User: An exposed valine sits in the middle of this site, where my nanobody's CDR2 and CDR3 meet a surface antigen domain-containing protein from Hyphomicrobiales.

Target: MGGVSIEKAVPDSSTITGSVKQPQPVETDTGKLSDQSAIKNVVSALNFTQWGKKPVPWANPDTGSQGTITTIAENNRNNQLCREFETSREAFDGVSIYRGETCMERGGQWTVTSFAPI

Starting nanobody: EVQLVESGGGLVQAGGSLRLFCAASGFTVSSYNMAWLRQAPGKRREWVAYIHSLGYIFYADSVRDRFTISRDNAKNTVSLQMNSLKPEDTAIYFCAASRSNTLSFNKPGESFTHWGQGTQVTVSS

Modelled complex:
């Protein structure tokens, strides 16, 4: 039997940014891309040796979406550091589970290489 | 053909417990997203508990910490343990299944393609 009880998390209020313009999430790839970026920022910022493999909450104040990253695995692919992850995404109108990957580029920037519902 | 059959409903006093069962045939419960929903008289159907095919579990805020969804792959069943029952938990409880990737909060019934007949739960004060 697998399963995770997930509680809502809020970001640190000191990092709240700009205005929220998000109307309806089903109509906008922009809202999904914004959530994807928020998740990437959490995954890329993890200290992998200290993380302890506990669920990691995320929230996006721009969209109102939130979730919990439940699995993360780190690997090297073609001399790139990559992190594969699974996360819930609780958007305004529903919830899905996503599997994704983010990899570090030459400049130290992380990019999302895949992000799809499962 | 796909069937979902609920059982275990009944009358229980407030503070009591009840366990619902949903037996599935025609598909494997572990390959579908499974849920319990409920509908009280005069109210719209609402989702209660949801288990993704990969095992991730979600609860509506109103039942969190009181209800537990679980899946028995060997018996091909899903169950709902309901503890600390309140009169507002009185409803017809439905088992539902979908291969959809998303649970819709606004119209949860549209997220599911297969439904049981429902089982009545009545909580007296």
């Amino acid at each position: 039997m697998g399963g995770v009880s997930i509680e809502k998390a809020v970001p640190d209020s000191s990092t709240i940014t700009g205005s929220v313009k998000q109307p309806q999430p089903v109509e906008t790839d922009t809202g999904k891309l914004s959530d994807q970026s928020a998740i990437k920022n959490v995954v890329s910022a993890l200290n992998f040796t200290q993380w302890g493999k506990k669920p990691v909450p995320w929230a996006n104040p721009d969209t109102g979406s939130q979730g919990t990253i439940t699995t993360i695995a780190e690997n090297n692919r073609n001399n790139q550091l990559c992190r594969e992850f699974e996360t819930s995404r609780e958007a305004f109108d529903g919830v899905s589970i996503y599997r994704g990957e983010t990899c570090m580029e030459r400049g130290g920037q992380w990019t999302v290489t895949s992000f799809a519902p499962i | 053909e796909v069937q979902l059959v609920e059982s275990g409903g009944g009358l229980v006093q407030a503070g009591g417990s009840l366990r619902l069962f949903c037996a599935a045939s025609g598909f494997t419960v572990s390959s579908y997203n499974m849920a319990w929903l409920r509908q009280a008289p005069g109210k719209r159907r609402e989702w209660v508990a949801y288990i993704h095919s990969l095992g991730y579990i979600f609860y509506a805020d109103s039942v969190r910490d009181r209800f537990t969804i679980s899946r028995d792959n060997a018996k091909n069943t899903v169950s709902l343990q309901m503890n600390s029952l309140k009169p507002e938990d009185t409803a017809i409880y439905f088992c539902a299944a979908s291969r959809s990737n998303t649970l819709s909060f606004n119209k949860p019934g549209e997220s599911f393609t297969h439904w049981g007949q429902g089982t009545q739960v009545t909580v007296s004060s």

What holds them together?

Advisor: All structures and binding effects here come from computation, not experiment. Numbering is sequential along each chain, not an antibody scheme. That valine, target Val95, touches binder Phe58, Leu103 and Phe105. In CDR2, Tyr56 hydrogen-bonds to target Thr70 and Glu86, while His52 and Leu54 meet target Ile118. The CDR3 backbone bonds to target Asp93 and Val95. Each mutant is compared with the template, the best design so far.

User: Is the S104W mutant worth pursuing for binding?

Advisor: No, it is predicted to bind far worse. Ser104 in CDR3 only grazes target Asp93 and Gly94, and the mutant has no reliable pose. Tryptophan may be too bulky for this template's arrangement.

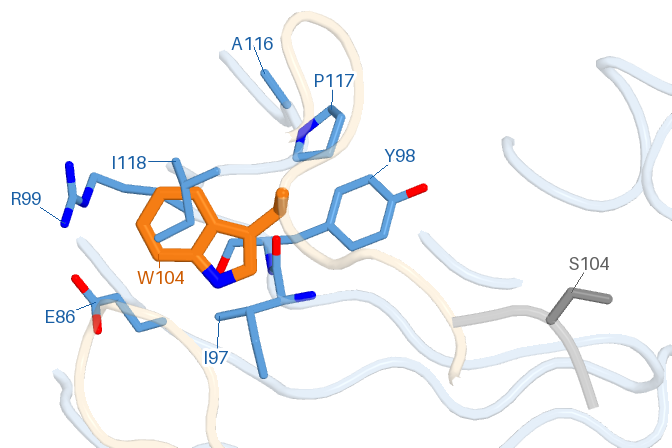
S104W overlaid on the template's pose, with the old side chain gray, the new one orange, and target residues including Ile97, Arg99 and Ile118 blue. Each close-up shows one of several predicted models, with close polar atoms joined by dashes; the text goes by what most predictions agree on, which may be fewer bonds.

User: So if I introduce I51T+F105L, does binding go down?

Advisor: Yes, predicted binding drops, and the pose is uncertain. Binder Ile51 has no lasting target contact, whereas Phe105 rests on target Asp93, Gly94 and Val95. Losing that ring could matter, but the swaps are not separated.

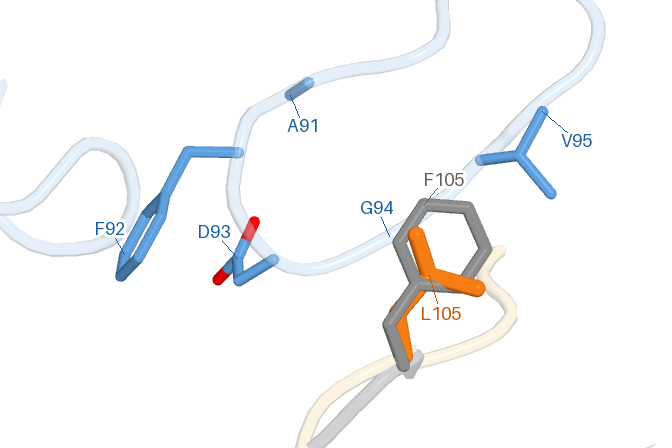
F105L overlaid on the template's pose, beside target Ala91 through Val95.

User: After L54R+F105Y, is binding going down?

Advisor: No, it is predicted to rise, and this becomes the template. Binder Arg54 keeps leucine's contact with target Ile118 and adds a salt bridge to Glu86, despite the target's positive Arg99 nearby. Binder Tyr105 keeps phenylalanine's contacts and also reaches target Phe92 as the pose shifts. Either swap could be responsible.

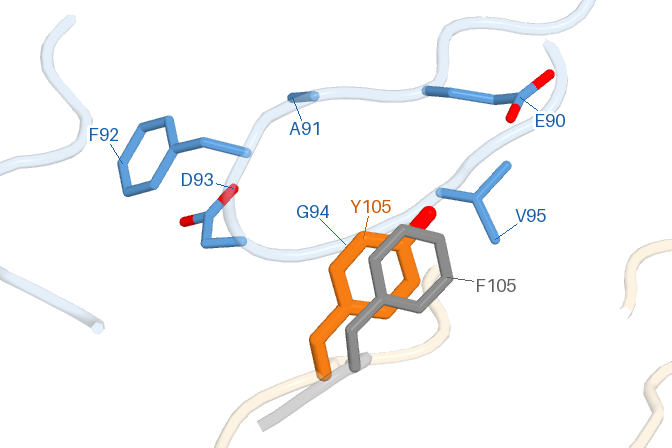
F105Y beside target Phe92, Asp93, Gly94 and Val95.

User: Is S104W worth pursuing on this template?

Advisor: Yes, modelled binding improves, and the swap is kept. The pose shifts, and binder Trp104 lies against target Asp93, which serine only brushes. Since the same swap fails on the starting design, the changes at binder positions 54 and 105 presumably let the large ring fit.

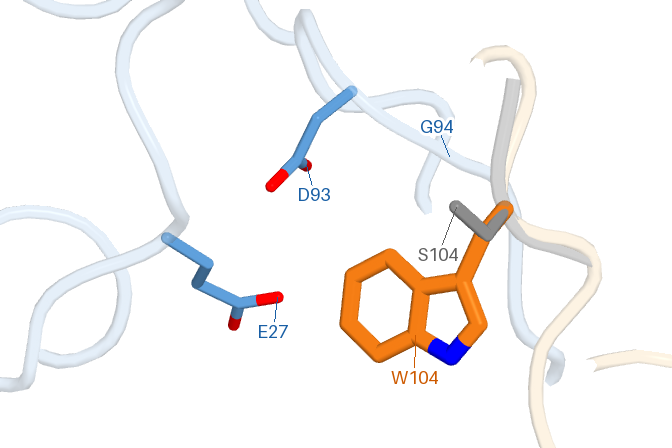
S104W near target Glu27, Asp93 and Gly94, with the old binder overlaid on the new pose.

User: If I introduce Y105L, does binding go down?

Advisor: Yes, it drops in the prediction. Leucine keeps the backbone bond to target Asp93 but misses Phe92, and binder Leu103 loses its packing against target Val95. Tyrosine's longer reach seems to suit this loop.

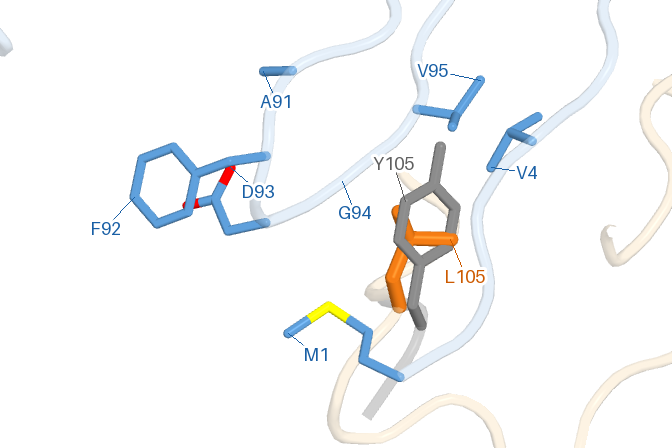
Y105L near target Phe92 through Val95, with the old binder overlaid on the new pose.

User: After R54L+L103K, does binding fall?

Advisor: Yes, predicted binding falls sharply, with no dependable pose. The swaps remove the salt bridge to target Glu86 and put a charge where binder Leu103 touches target Val95. Both could hurt.

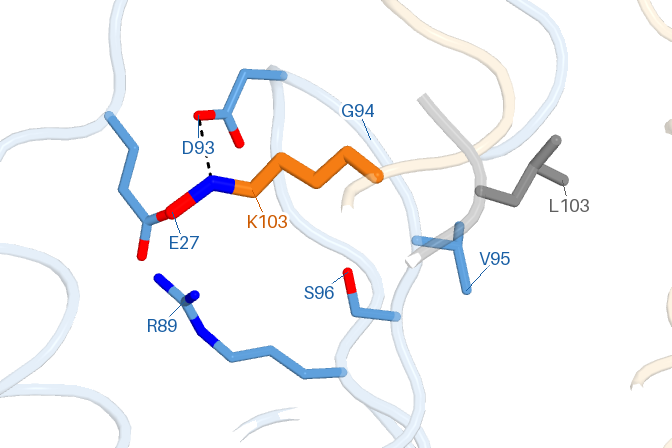
L103K with target Asp93, Gly94, Val95 and Ser96.

User: Is L103K alone worth pursuing?

Advisor: No, it too is predicted to bind far worse and cannot be placed reliably. Binder Leu103 both bonds to the backbone of target Val95 and packs against it. Lysine could make the same backbone bond, so its charge beside a nonpolar valine is the likelier problem.

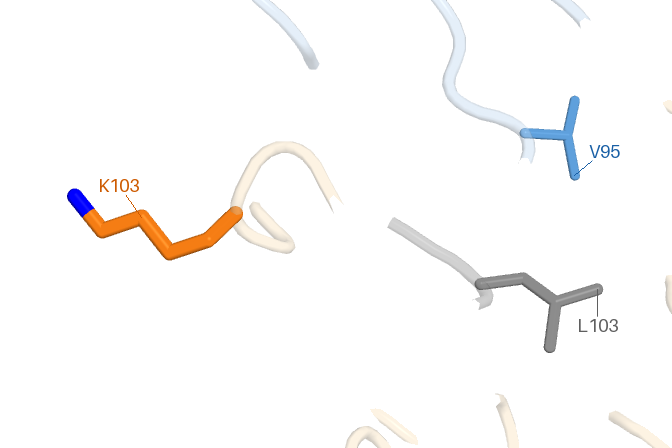
L103K overlaid on the template's pose, beside target Val95.

User: So with Y56K+N101D, does binding go down?

Advisor: Yes, computed binding drops steeply, leaving no clear pose. Binder Tyr56 hydrogen-bonds to target Thr70 and Glu86 and covers Ser88 and Ile97, which a flexible lysine probably cannot imitate. Binder Asn101 touches target Ser96 and Pro117, so that swap may share the blame.

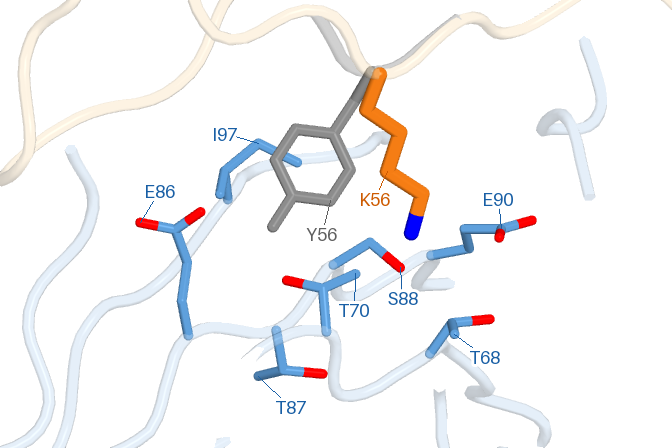
Y56K overlaid on the template's pose, near target Thr70, Glu86, Ser88 and Ile97.

User: After L103F+Y105K, is binding weaker?

Advisor: Yes, it is predicted to weaken. In a shifted pose, binder Phe103 retains leucine's contacts with target Val95. Binder Lys105 keeps the backbone bond but loses tyrosine's packing from target Phe92 through Val95. That points toward the lysine without isolating it.

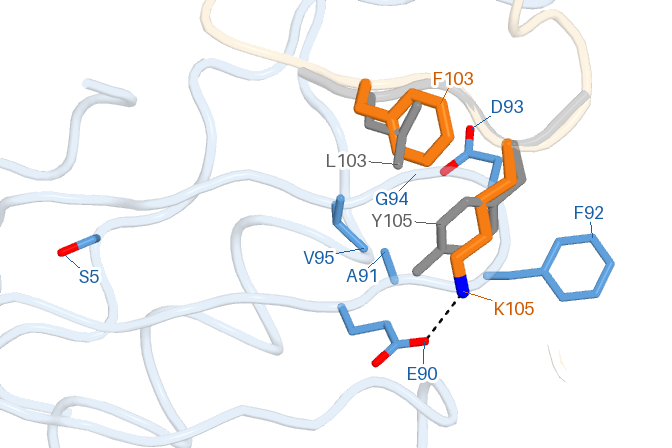
L103F+Y105K beside target Glu90 through Val95.

User: Is N101D by itself worth pursuing?

Advisor: No, modelled binding is far worse, without a trustworthy pose. Asn101 in CDR3 bonds through its backbone to target Ser96 and leans on Pro117. Aspartate is nearly the same shape, which suggests that negative charge is costly at this rather nonpolar spot.

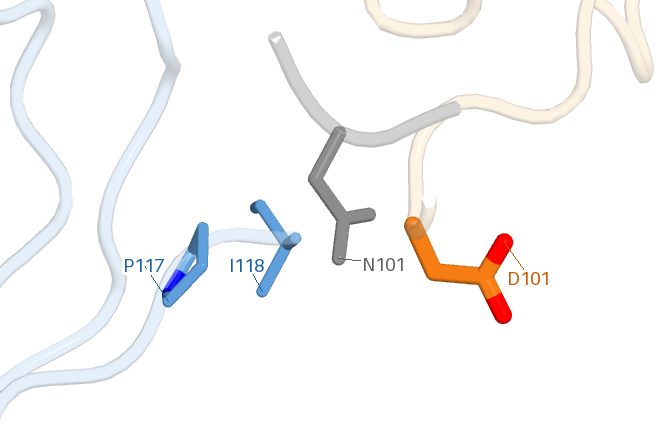
N101D overlaid on the template's pose, beside target Pro117 and Ile118.

User: If I introduce Y59F, does binding go down?

Advisor: No, predicted binding holds about steady, and the template keeps Tyr59. This CDR2 residue only skims target Gly2 and Gly3, and phenylalanine makes no lasting contact in the shifted pose. The hydroxyl appears to contribute little.

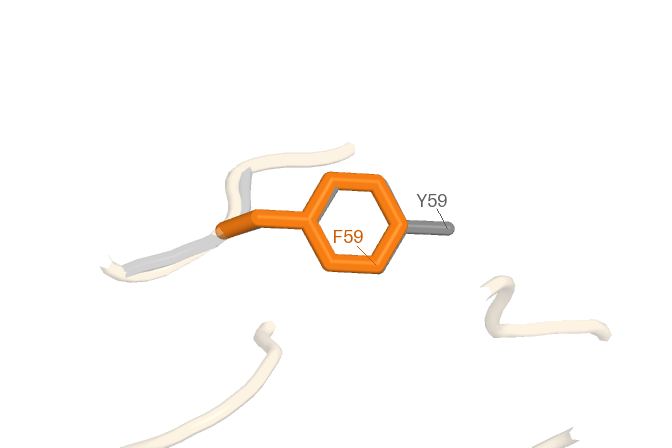
Y59F, with no target residue close enough to draw.

User: After Y56V, is binding going down?

Advisor: Yes, it is expected to go down. Valine still touches target Ile97 but loses tyrosine's hydrogen bonds to Thr70 and Glu86 and its contact with Ser88. Binder Thr102 also loses its hydrogen bond to target Ser96. New packing elsewhere, including binder Tyr50 against target Val95, apparently cannot compensate.

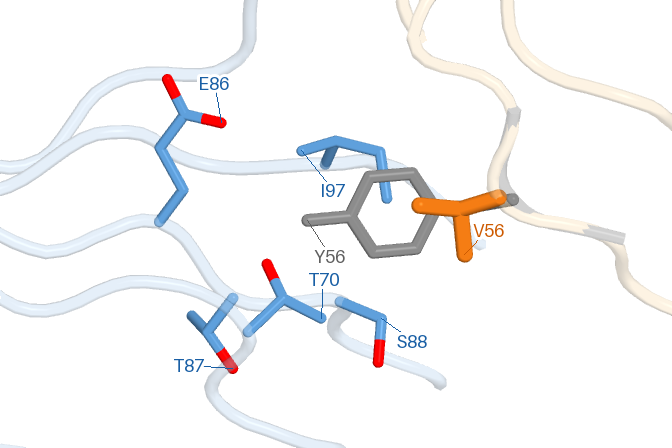
Y56V with target Thr70, Glu86, Ser88 and Ile97.

User: Is R54E+Y105F worth pursuing?

Advisor: No, it is predicted to bind much worse, and its pose is unresolved. Glutamate replaces the salt-bridge partner of target Glu86 with a like charge, so repulsion is plausible. Binder Tyr105 also loses its hydroxyl, and that cost cannot be separated.

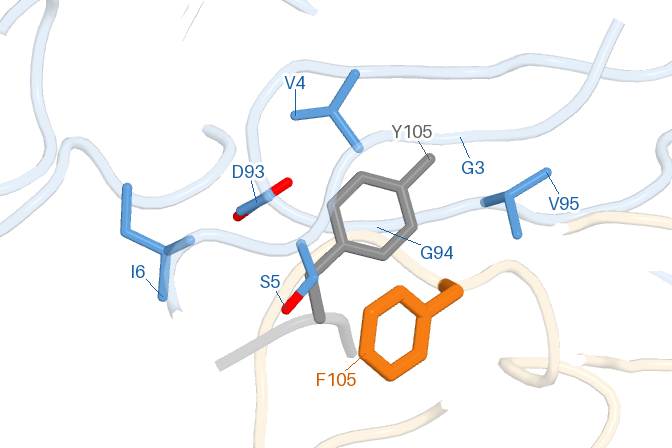
Y105F overlaid on the template's pose, near target Asp93, Gly94 and Val95.

User: So if I introduce S100K, does binding go down?

Advisor: No, computed binding goes up, and this becomes the template. The pose shifts, but neither serine nor lysine at this CDR3 position steadily touches the target, so the contacts do not explain the gain.

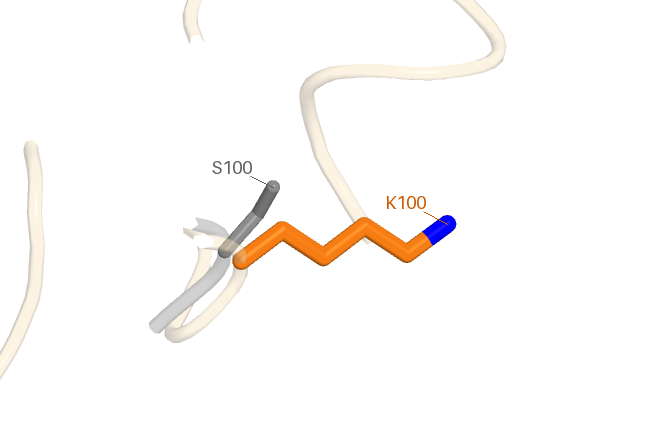
S100K, with no target residue near enough to show.

User: After N101L+Y105L, does binding fall?

Advisor: Yes, it is predicted to fall. Binder Leu101 preserves asparagine's contacts with target Ser96, Pro117 and Ile118. The pose shifts and binder Thr102 gains target Gly94, but binder Leu105 misses target Phe92 and binder Leu103 stops packing against target Val95. Those losses echo Y105L alone, leaving the effect of N101L unclear.

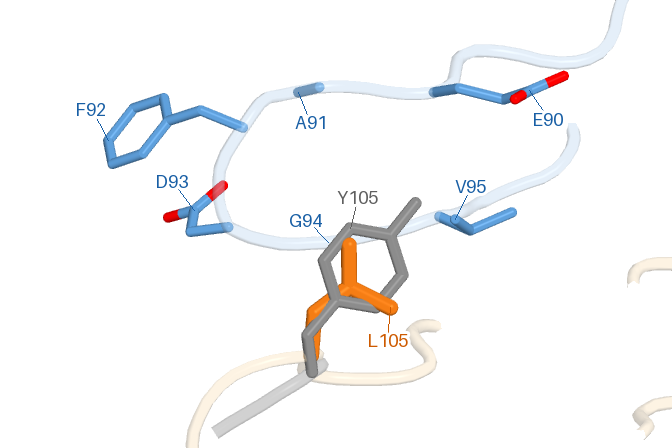
Y105L beside target Glu90 through Val95.

User: Is F58S+W104N worth pursuing?

Advisor: No, modelled binding is far worse. Binder Phe58 spans target Ser88, Glu90, Val95 and Ile97, while serine holds none of them. Binder Asn104 only grazes target Asp93, where tryptophan packs. The pose moves, and binder Tyr56 loses packing against target Glu86. Shrinking both rings probably removes too much contact surface.

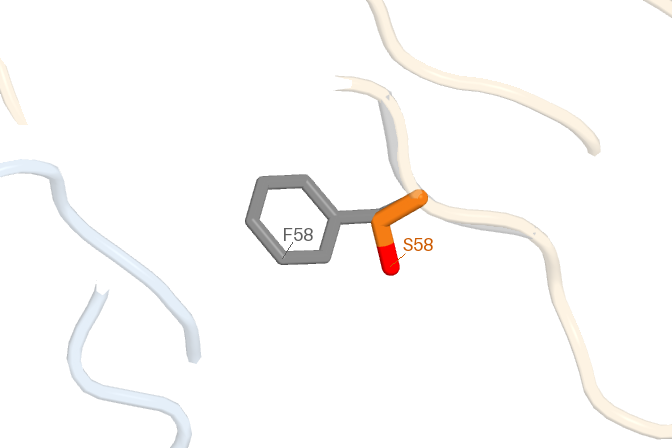
F58S, with the old binder overlaid on the new pose and no target residue close enough to draw.

User: Which design ranks best overall?

Advisor: The one carrying L54R+S100K+W104 from S104W, together with F105Y. It has a confidently modelled interface and is predicted to bind far better than the start.

Its sequence: EVQLVESGGGLVQAGGSLRLFCAASGFTVSSYNMAWLRQAPGKRREWVAYIHSRGYIFYADSVRDRFTISRDNAKNTVSLQMNSLKPEDTAIYFCAASRKNTLWYNKPGESFTHWGQGTQVTVSS

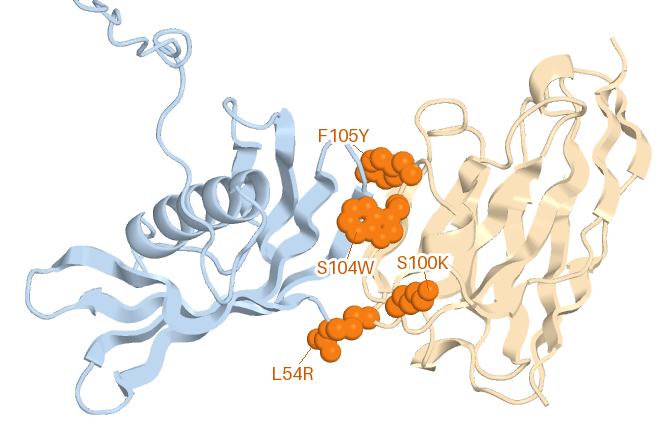
The whole complex, with the target pale blue, the binder pale orange, and side chains that differ from the start as orange spheres.

User: What does this target want from a binder?

Advisor: The predictions favor CDR2 aromatics across the target's strands: Tyr56 to hydrogen-bond with target Thr70 and Glu86, and probably Phe58 to cover target Val95 and Ile97. Binder His52 holds target Ile118, and binder Arg54 pairs with target Glu86, though neither is tested alone.

In CDR3, they favor backbone bonds to target Asp93, Val95 and Ser96, with an uncharged residue at binder position 101, a hydrophobic one at 103, and Tyr105 reaching target Phe92. Binder Trp104 helps once Arg54 and Tyr105 are present, and Lys100 helps for no evident reason. They argue against aspartate at 101, lysine at 103 and smaller aliphatic side chains at 56 or 105. Less certainly, because the swaps come paired, they also disfavor an acid at 54 and shrinking the rings at 58 and 104.